Side-chain preferences of a nanobody modelled against lactoylglutathione lyase

An arginine on a surface loop was the most distinctive residue of this site on lactoylglutathione lyase from Pseudonocardia, because it reached across to the nanobody's framework. Beside it lay a set of strands bearing valines and aromatic rings, bordered by acidic side chains. All structures and outcomes here were computed rather than measured, so every effect on binding should be read as a prediction.

Target sequence: MDVGPPVIARISGAMLAVQDQDVMVGFFEKLGFCKTVDRALWPGARWVEVALPNAETSIVLTPARAYHREPDRLYTLTLSCHDLLATAETLRAAGIEVDGPTHEPSGSYIQVVDPEGRVLFVDDKADPAA

Starting nanobody sequence: QVQLQESGGGLVQPGGSLRLSCAASGFTSFNFIMYWVRQAPEKGLEWVSTISLIGDTTVYKDSVKGRFTVSRDNAKNTLYLQMNSLKPEDAAQYYCATLGYSDGGREYRGQGTQVTVSS

Folding the sequences together gives this model.
């Protein structure tokens, strides 16, 4: 009984429906992301992606209004950093609302409020597991 | 065992005001970003407002900016939503909510409180 090779190569993107793509690009740029795709689909609708340098996965910021839907209320991803306190200080200095660090048995994290009111978790698991 | 309980809903005329409250318990401390969501009959949940832990930063859905004010009293573990200039489209079941990091981002909500705006 053979187990064949995996058919999926990578997670290419995580979708987030947003109210204002440009505002959200600015937010992710303050977190260290770069806009990697910005192309027109039809009048009033753009395909926009942000990604960290050398990342396999992008965040796709979809235009909720152009798609006739509400913006997403919740993130379905979390982010990691190397140093929670330093990250919190840097983001606060950039005008981003950050709560924490919070230390729980399951891990340590900060909570970041994006410009559209969503809460994003950032933990300290950026280093590869030993 | 996080528990949230909303209150303060009721019937109001257009242009009227209501103040909703959300009592939180089952936390070691009331150290969470909190938000309000609402649900009209046969519609999905709609985000209304978010407030930071310290309570000094607030974000609002565009349609409620200038009419609604979110606040919190961390000593009483209570979240508030002051709703002024109410419109028929504001009629909904209102819920306060928070997320649990250790639960994979589980959304904790109460049973809600009904806001009815007569036309």
């Amino acid at each position: 009984m053979d187990v064949g090779p995996p058919v999926i190569a990578r997670i290419s993107g995580a979708m987030l429906a947003v109210q204002d793509q440009d505002v959200m690009v600015g937010f992710f740029e303050k977190l260290g992301f770069c806009k990697t795709v910005d192309r027109a689909l039809w009048p009033g609708a753009r395909w926009v992606e942000v990604a960290l340098p050398n990342a396999e996965t992008s965040i796709v910021l979809t235009p909720a209004r152009a798609y006739h839907r509400e913006p997403d209320r919740l993130y379905t991803l979390t982010l990691s950093c190397h140093d929670l306190l330093a990250t919190a200080e840097t983001l606060r200095a950039a005008g981003i609302e950050v709560d924490g660090p919070t230390h729980e048995p399951s891990g340590s994290y900060i909570q970041v409020v994006d410009p559209e009111g969503r809460v994003l978790f950032v933990d300290d698991k950026a280093d590869p597991a030993a | 065992q996080v528990q949230l309980q909303e209150s303060g809903g009721g019937l109001v005329q257009p242009g009227g005001s209501l103040r909703l409250s959300c009592a939180a318990s089952g936390f070691t401390s009331f150290n969470f970003i909190m938000y309000w969501v609402r649900q009209a009959p046969e519609k999905g949940l709609e985000w209304v407002s978010t407030i930071s832990l310290i309570g000094d930063t607030t974000v609002y859905k565009d349609s409620v900016k200038g009419r609604f004010t979110v606040s919190r009293d961390n000593a009483k573990n209570t979240l508030y939503l002051q709703m002024n200039s109410l419109k028929p489209e504001d009629a909904a079941q209102y819920y306060c909510a928070t997320l649990g990091y250790s639960d994979g981002g589980r959304e904790y909500r109460g049973q809600g409180t009904q806001v009815t705006v007569s036309s």

Numbering runs sequentially along each chain and follows no antibody scheme. At the start, that arginine, target Arg73, lay against binder Val37, Leu45 and Trp47 and formed a salt bridge with binder Glu107. Each round made substitutions in the nanobody and compared the result with the parent sequence, meaning the best design up to that point.

Round 1 tested Tyr101Asp in CDR3, which was predicted to be severely damaging. The tyrosine had rested against target Tyr109 and Phe121, and with aspartate the nanobody could not be placed reliably. A short, charged side chain was probably a poor replacement for a ring on this aromatic surface. Tyr101 stayed.

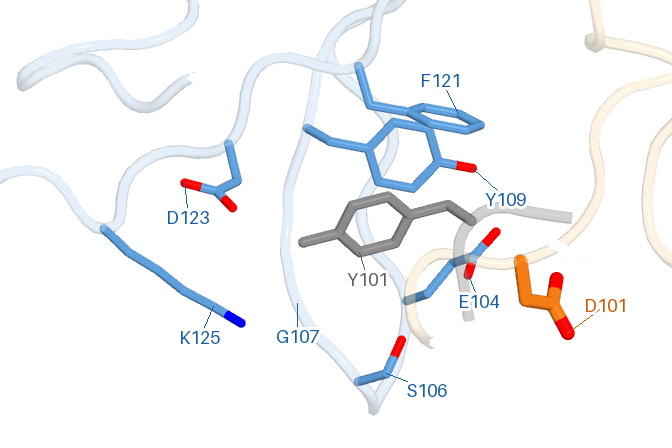
Tyr101Asp is overlaid on the earlier pose near target Tyr109 and Phe121, with the old side chain gray, the new one orange and target residues blue. Each close-up shows one of several predicted models, with close polar atoms joined by dashes; the discussion ignores those that don't recur across predictions.

In round 2, the CDR2 pair Ser52Leu/Val59Tyr was strongly disfavored by the calculation and was dropped. Ser52 had hydrogen-bonded to target Glu97, while Val59 had lain against target Glu116 and Gly117. No dependable pose emerged. Loss of the serine hydroxyl or added bulk at either position could have been responsible.

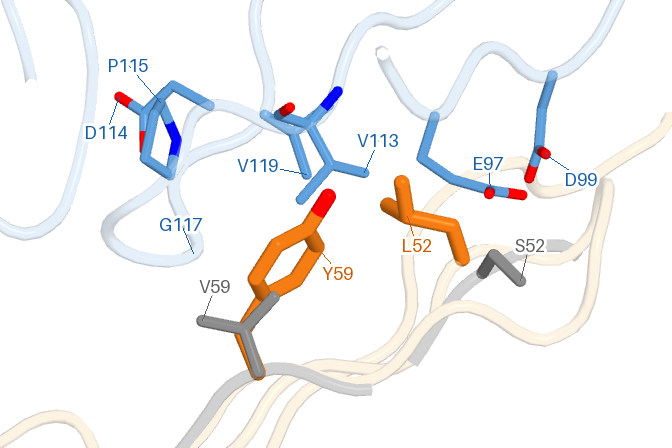
Ser52Leu/Val59Tyr is overlaid on the earlier pose near target Glu97, Val113 and Gly117.

Ile33Asp, in round 3, was predicted to be harmful. This CDR1 isoleucine had touched target Asp99, Gln111, Val113 and Val119. The variant had no trustworthy pose, but a carboxylate would presumably be unwelcome between two valines and another acid. The parent sequence was unchanged.

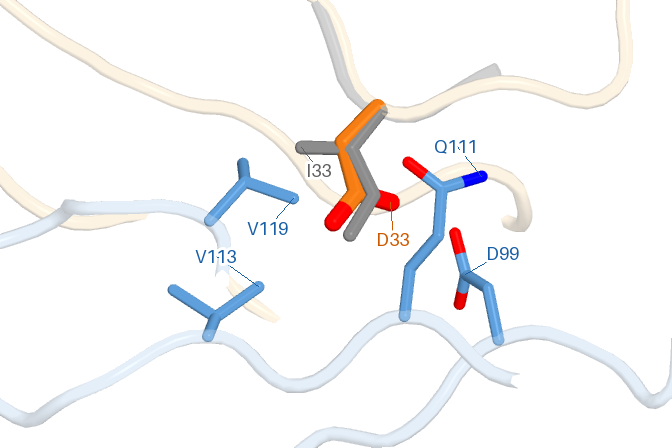
Ile33Asp is overlaid on the earlier pose among target Asp99, Gln111, Val113 and Val119.

Round 4 tested Leu53Ala in CDR2, which was predicted to be beneficial. Leucine had contacted target Asp99 and hydrogen-bonded to it through the backbone. Alanine kept the contact, although the bond was absent from this model, so the contacts did not explain the gain. A large hydrophobic group may simply have been of little use beside an acid. Ala53 entered the parent sequence.

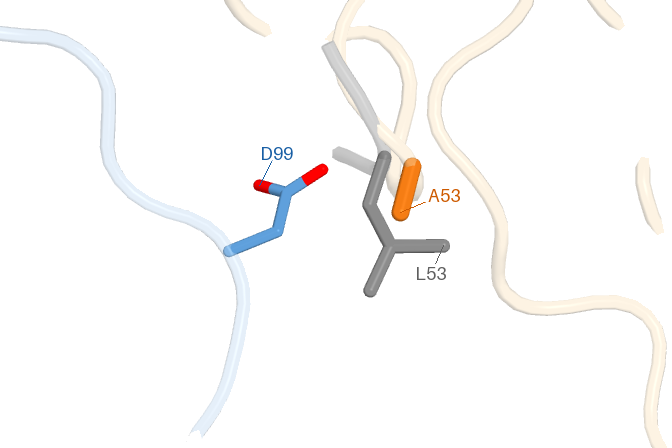
Leu53Ala is shown beside target Asp99.

The calculation heavily disfavored Tyr101Pro in round 5. In the parent sequence the ring covered target Gly107, Tyr109 and Phe121, whereas the variant gave no convincing arrangement of the complex. Proline removes the aromatic surface and restricts the backbone, and either could have unsettled CDR3. Tyrosine was retained.

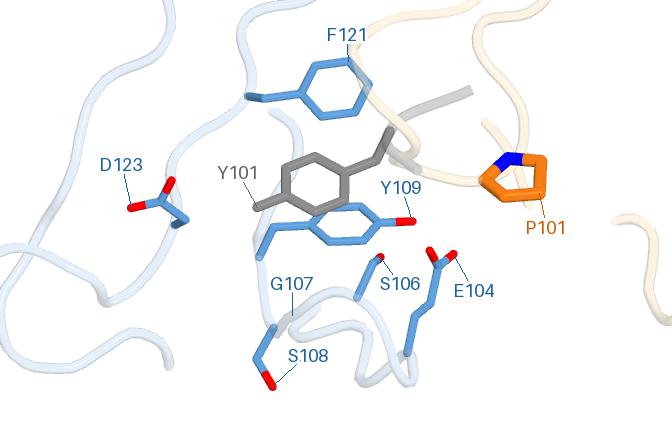
Tyr101Pro is overlaid on the earlier pose near target Gly107, Tyr109 and Phe121.

Round 6 combined Ser29Phe/Phe32Asn in CDR1 and was predicted to be advantageous. Neither original residue had made a persistent target contact, and Phe29 made none either. Asn32 only grazed target Gln111, but its binder neighbour Asn31 gained a backbone hydrogen bond to that glutamine. The benefit may have come from the shape of the loop, though it could not be assigned to either substitution. Both were carried forward.

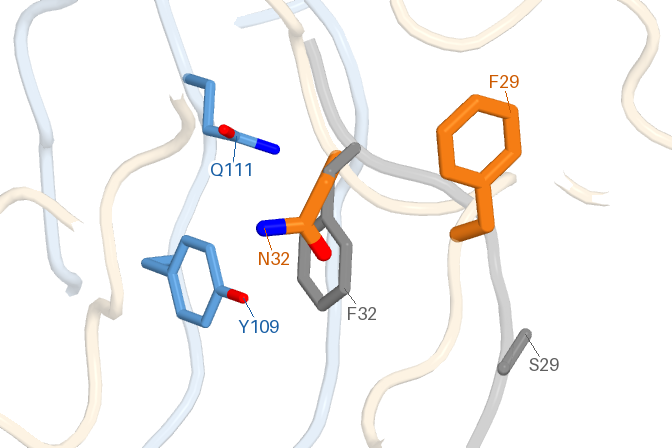
Ser29Phe/Phe32Asn is shown with target Tyr109 and Gln111.

For round 7, Tyr35Asp/Gly100Phe was predicted to be highly deleterious. Tyr35 in CDR1 had lightly brushed target Arg73 and Leu74, as Gly100 in CDR3 had target Phe121. The variant could not be positioned with confidence, and such faint contacts said little about why. A new charge near nonpolar surface or a ring where only glycine fitted were both plausible causes. Neither substitution was kept.

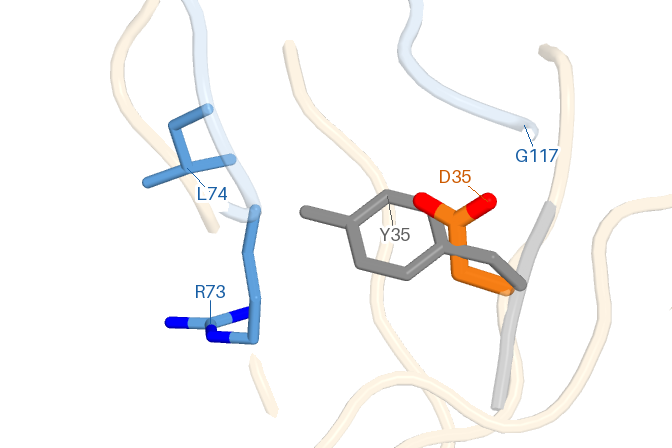
Tyr35Asp is overlaid on the earlier pose near target Arg73, Leu74 and Gly117.

Ile33Thr was predicted to be neutral in round 8. Of isoleucine's packing against target Asp99, Gln111, Val113 and Val119, threonine preserved only the last, but it added a hydrogen bond to Asp99. Binder Thr50 also picked up target Val113. These gains apparently offset the lost packing, and with no clear advantage the parent sequence kept Ile33.

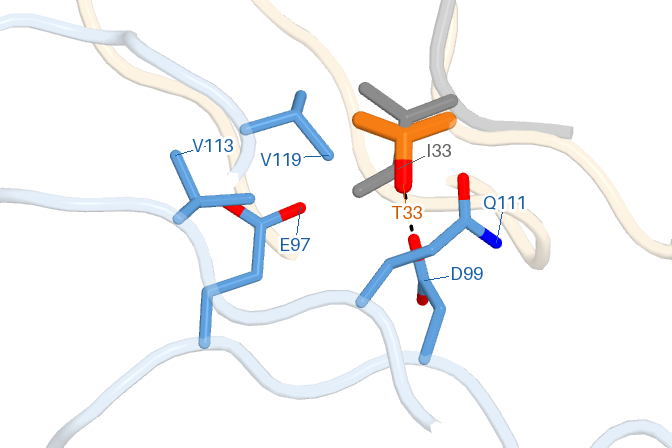
Ile33Thr is shown among target Asp99, Gln111, Val113 and Val119.

Round 9 made Thr50Ser in CDR2, which the calculation disfavored. Threonine had sat against target Gly117 and hydrogen-bonded to its backbone, while serine hardly reached it. Binder Ile33 also lost target Val113, and binder Val37 lost target Arg73. Since serine retains a hydroxyl, threonine's methyl group probably helped to fill the space and orient the bond. Thr50 remained.

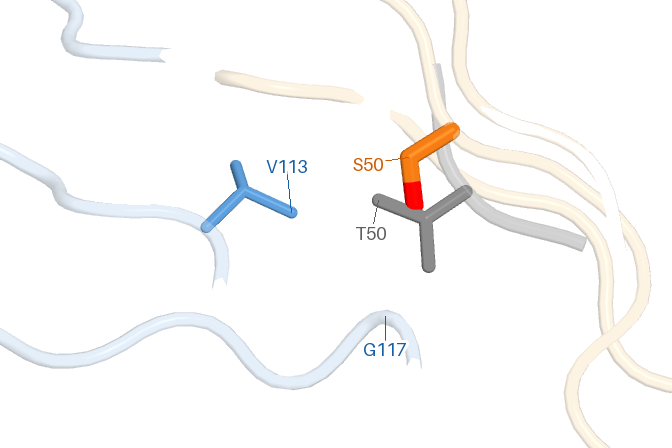
Thr50Ser is shown beside target Val113 and Gly117.

At the same position, Thr50Ile in round 10 was predicted to be very harmful and was set aside. Isoleucine still lay against target Gly117 but could not hydrogen-bond to it, and the same contacts of binder Ile33 and Val37 disappeared. Together, the two substitutions suggested that this position needed both a hydroxyl and a compact branched shape.

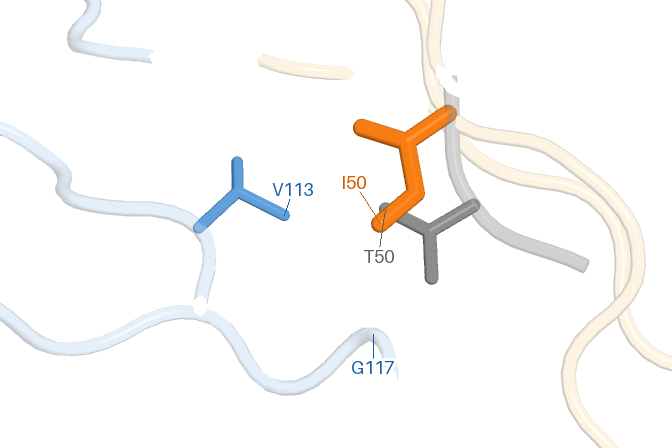
Thr50Ile is shown beside target Val113 and Gly117.

Round 11 made Ile54Ser in CDR2, which the calculation strongly favored. Isoleucine had only skimmed target Asp99, whereas serine hydrogen-bonded to target Glu97, joining binder Ser52 and Thr57 around that residue. Packing shifted too: binder Ile33, Tyr35 and Thr50 gained target Val112, Val119 and Val113, respectively. Ile33 left target Asp99, and Ser52 kept its bond to Glu97 without packing against it. A small hydrogen-bond donor seemed to suit this acidic edge and may have let the nanobody settle onto the valines. Ser54 joined the parent sequence.

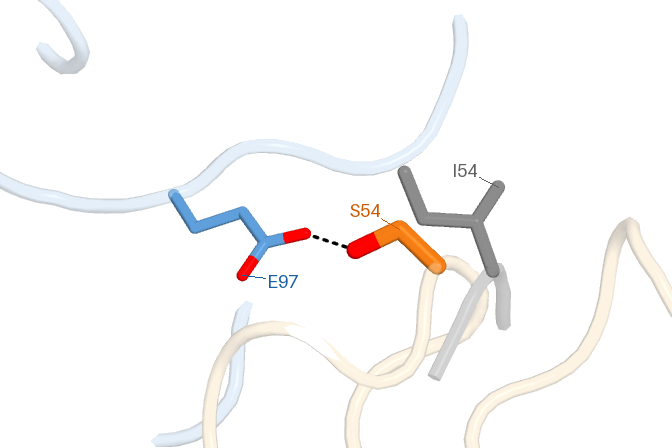
Ile54Ser is shown beside target Glu97.

Tyr101Phe, in round 12, was predicted to be deleterious. By now the tyrosine contacted target Gly107, Tyr109, Phe121 and Asp123, and hydrogen-bonded to Asp123. Phenylalanine preserved the packing and lost only the bond, which pointed to a contribution from the hydroxyl. The surviving ring probably explained why the penalty was milder than for aspartate or proline. Tyr101 was kept.

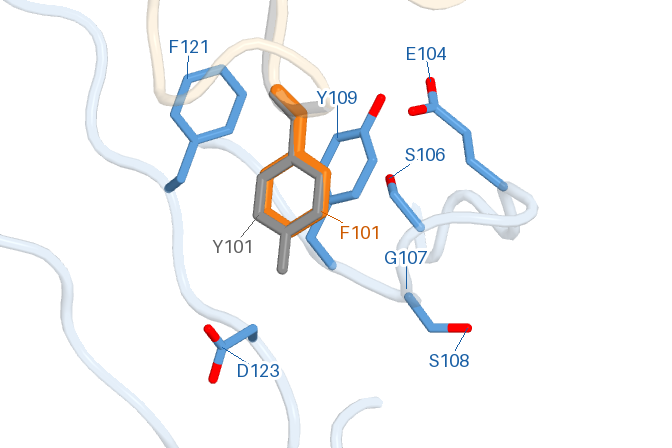
Tyr101Phe is shown with target Gly107, Tyr109, Phe121 and Asp123.

Round 13 tested Ser52Leu alone, and it was predicted to be severely damaging. Leucine pressed against target Glu97 and Asp99 in place of serine's hydrogen bond to Glu97. Meanwhile binder Ile33 lost target Val112 and Val113, and binder Tyr35 lost target Val119. Nonpolar bulk against the acids appeared to cost both the bond and the nearby packing, so serine stayed. This substitution could have accounted for round 2, leaving the effect of Val59Tyr unknown.

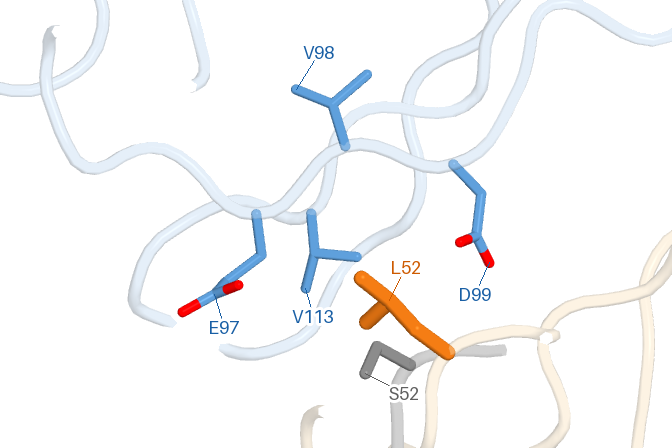
Ser52Leu is shown with target Glu97, Asp99 and Val113.

The calculation strongly disfavored Tyr35Phe/Tyr101His in round 14. Phe35 gave up tyrosine's contact with target Val119 and only brushed target Arg73. His101 held on to target Tyr109 and Phe121 but lost Gly107 and Asp123, including the hydrogen bond. The bond from binder Ser54 to target Glu97 vanished as well. Both positions lost contacts, so the cost could not be apportioned, and both tyrosines were retained.

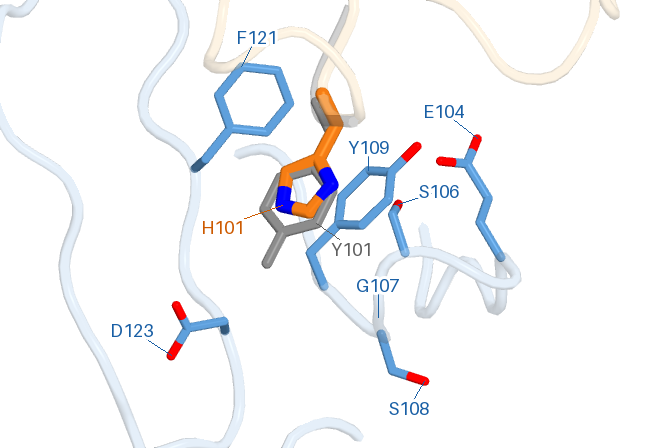
Tyr101His is shown with target Tyr109, Phe121 and Asp123.

In round 15, Ile33Trp was predicted to be highly deleterious. Tryptophan kept target Gln111, Val113 and Val119, lost Val112, and reached Glu97 and Asp99, hydrogen-bonding to the latter. Elsewhere, binder Tyr35 lost target Val119, binder Thr57 lost its backbone bond to target Glu97, and binder Val59 lost target Glu116. The large indole probably made its own contacts by displacing those of its neighbours. Isoleucine remained in the parent sequence.

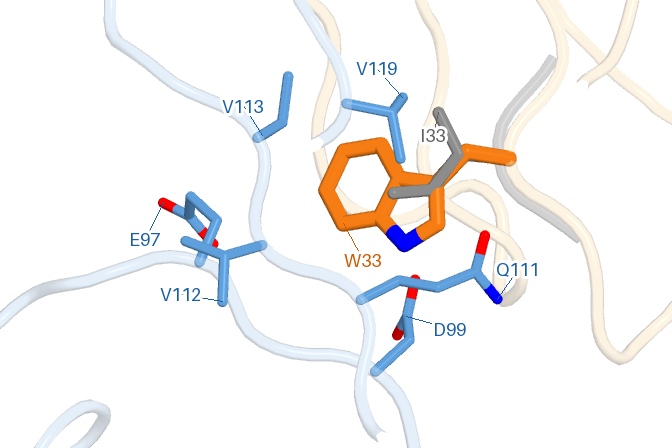
Ile33Trp is shown among target Glu97, Asp99, Gln111, Val113 and Val119.

Round 16 paired Ser54Tyr/Leu99Ala and was predicted to be very harmful. Tyr54 lost serine's bond to target Glu97 and scarcely met target Asp99, while binder Ser52 also lost its bond to Glu97. In CDR3, Leu99 had spanned target Leu74, Val119 and Phe121, but alanine reached only Phe121. Either the weakened polar network or the thinner hydrophobic packing could have dominated. The pair was discarded.

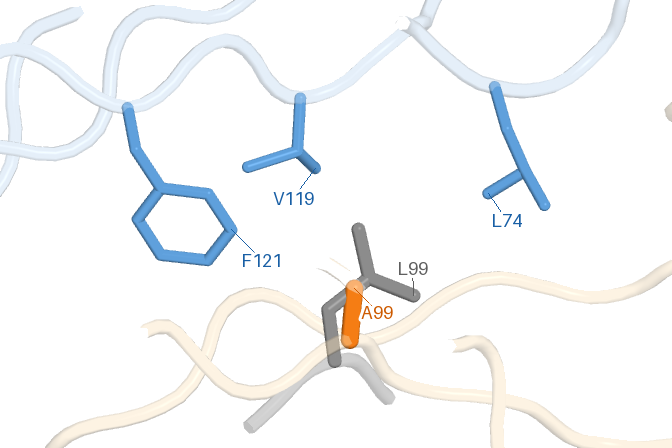
Leu99Ala is shown with target Leu74, Val119 and Phe121.

Ser52Ile/Ser102Gly was heavily disfavored by the calculation in round 17. Ile52 traded the bond to target Glu97 for glancing contacts with Glu97, Asp99 and Val113, and the same valine contacts were lost as with leucine. In CDR3, Ser102 had hydrogen-bonded to target Glu104 and Ser106, whereas glycine merely grazed Ser106. Both missing hydroxyls may have mattered, though their effects were not separated. Both serines stayed.

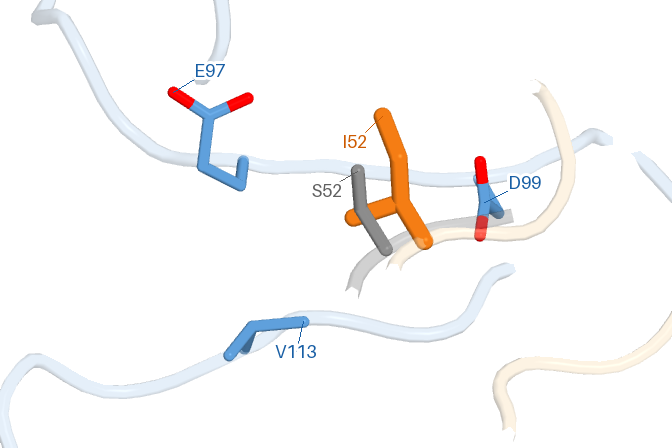
Ser52Ile is shown with target Glu97, Asp99 and Val113.

Round 18 introduced Ser54Asp/Ser102Asp, which was predicted to be severely damaging. Asp54 sat near target Glu97 and Asp99 without serine's hydrogen bond. Asp102 kept a bond to target Ser106 but now faced the like charge of target Glu104. Binder Ile33, Tyr35 and Thr50 also lost the valine contacts gained in round 11. Repulsion at one or both acidic patches was the likely cause, and the parent sequence stood.

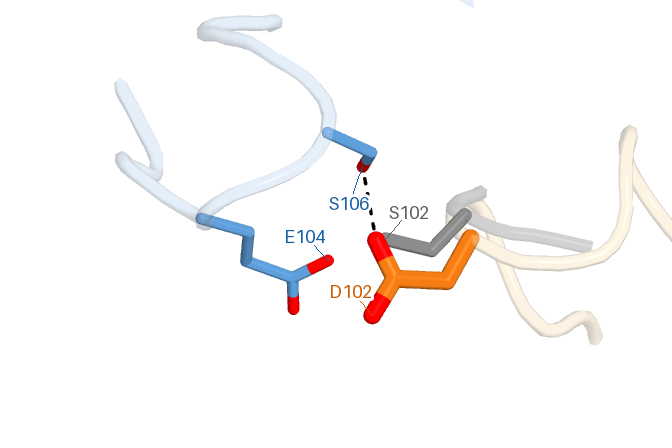
Ser102Asp is shown beside target Glu104 and Ser106.

The best design overall was the one from round 11, carrying Ser29Phe/Phe32Asn/Leu53Ala/Ile54Ser. The calculation favored it over the start by a wide margin, and its interface was modelled with confidence.

Final nanobody sequence: QVQLQESGGGLVQPGGSLRLSCAASGFTFFNNIMYWVRQAPEKGLEWVSTISASGDTTVYKDSVKGRFTVSRDNAKNTLYLQMNSLKPEDAAQYYCATLGYSDGGREYRGQGTQVTVSS

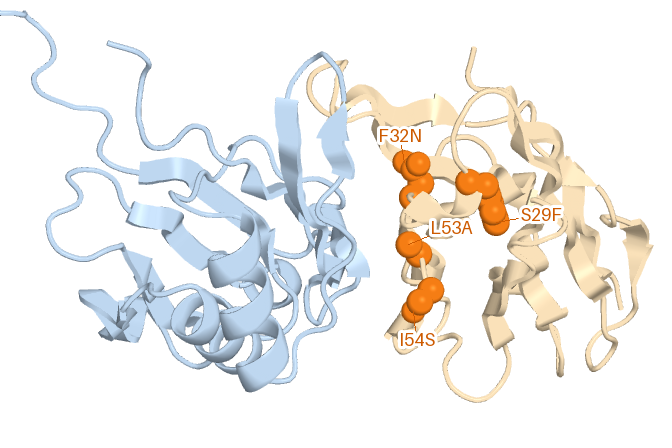
The whole final complex is shown with the target pale blue, the binder pale orange and the side chains that differ from the start as orange spheres.

Taken together, the predictions favored a binder with moderately sized side chains over the target's hydrophobic centre. Binder Ile33 and Tyr35 met the valines, and binder Leu99 spanned target Leu74, Val119 and Phe121. Position 33 tolerated threonine but neither aspartate nor tryptophan. Binder position 101 did best with tyrosine, which offered a ring to target Tyr109 and Phe121 and a hydroxyl to Asp123, and position 50 did best with threonine against the backbone of target Gly117. The contacts around target Arg73 persisted in the final model, though the framework residues and binder Glu107 were never varied.

At the acidic margins, the predictions favored small, uncharged side chains: serines at binder positions 52 and 54 for target Glu97, and alanine at 53 beside target Asp99. Support for binder Tyr35, Leu99, Gly100 and Ser102, as for Phe29 with Asn32, came only from paired substitutions and was less certain. The changes to avoid, on these predictions, were adding nonpolar bulk or negative charge beside the target's acids, removing hydroxyls that made hydrogen bonds, and enlarging a side chain at the expense of its neighbours' contacts.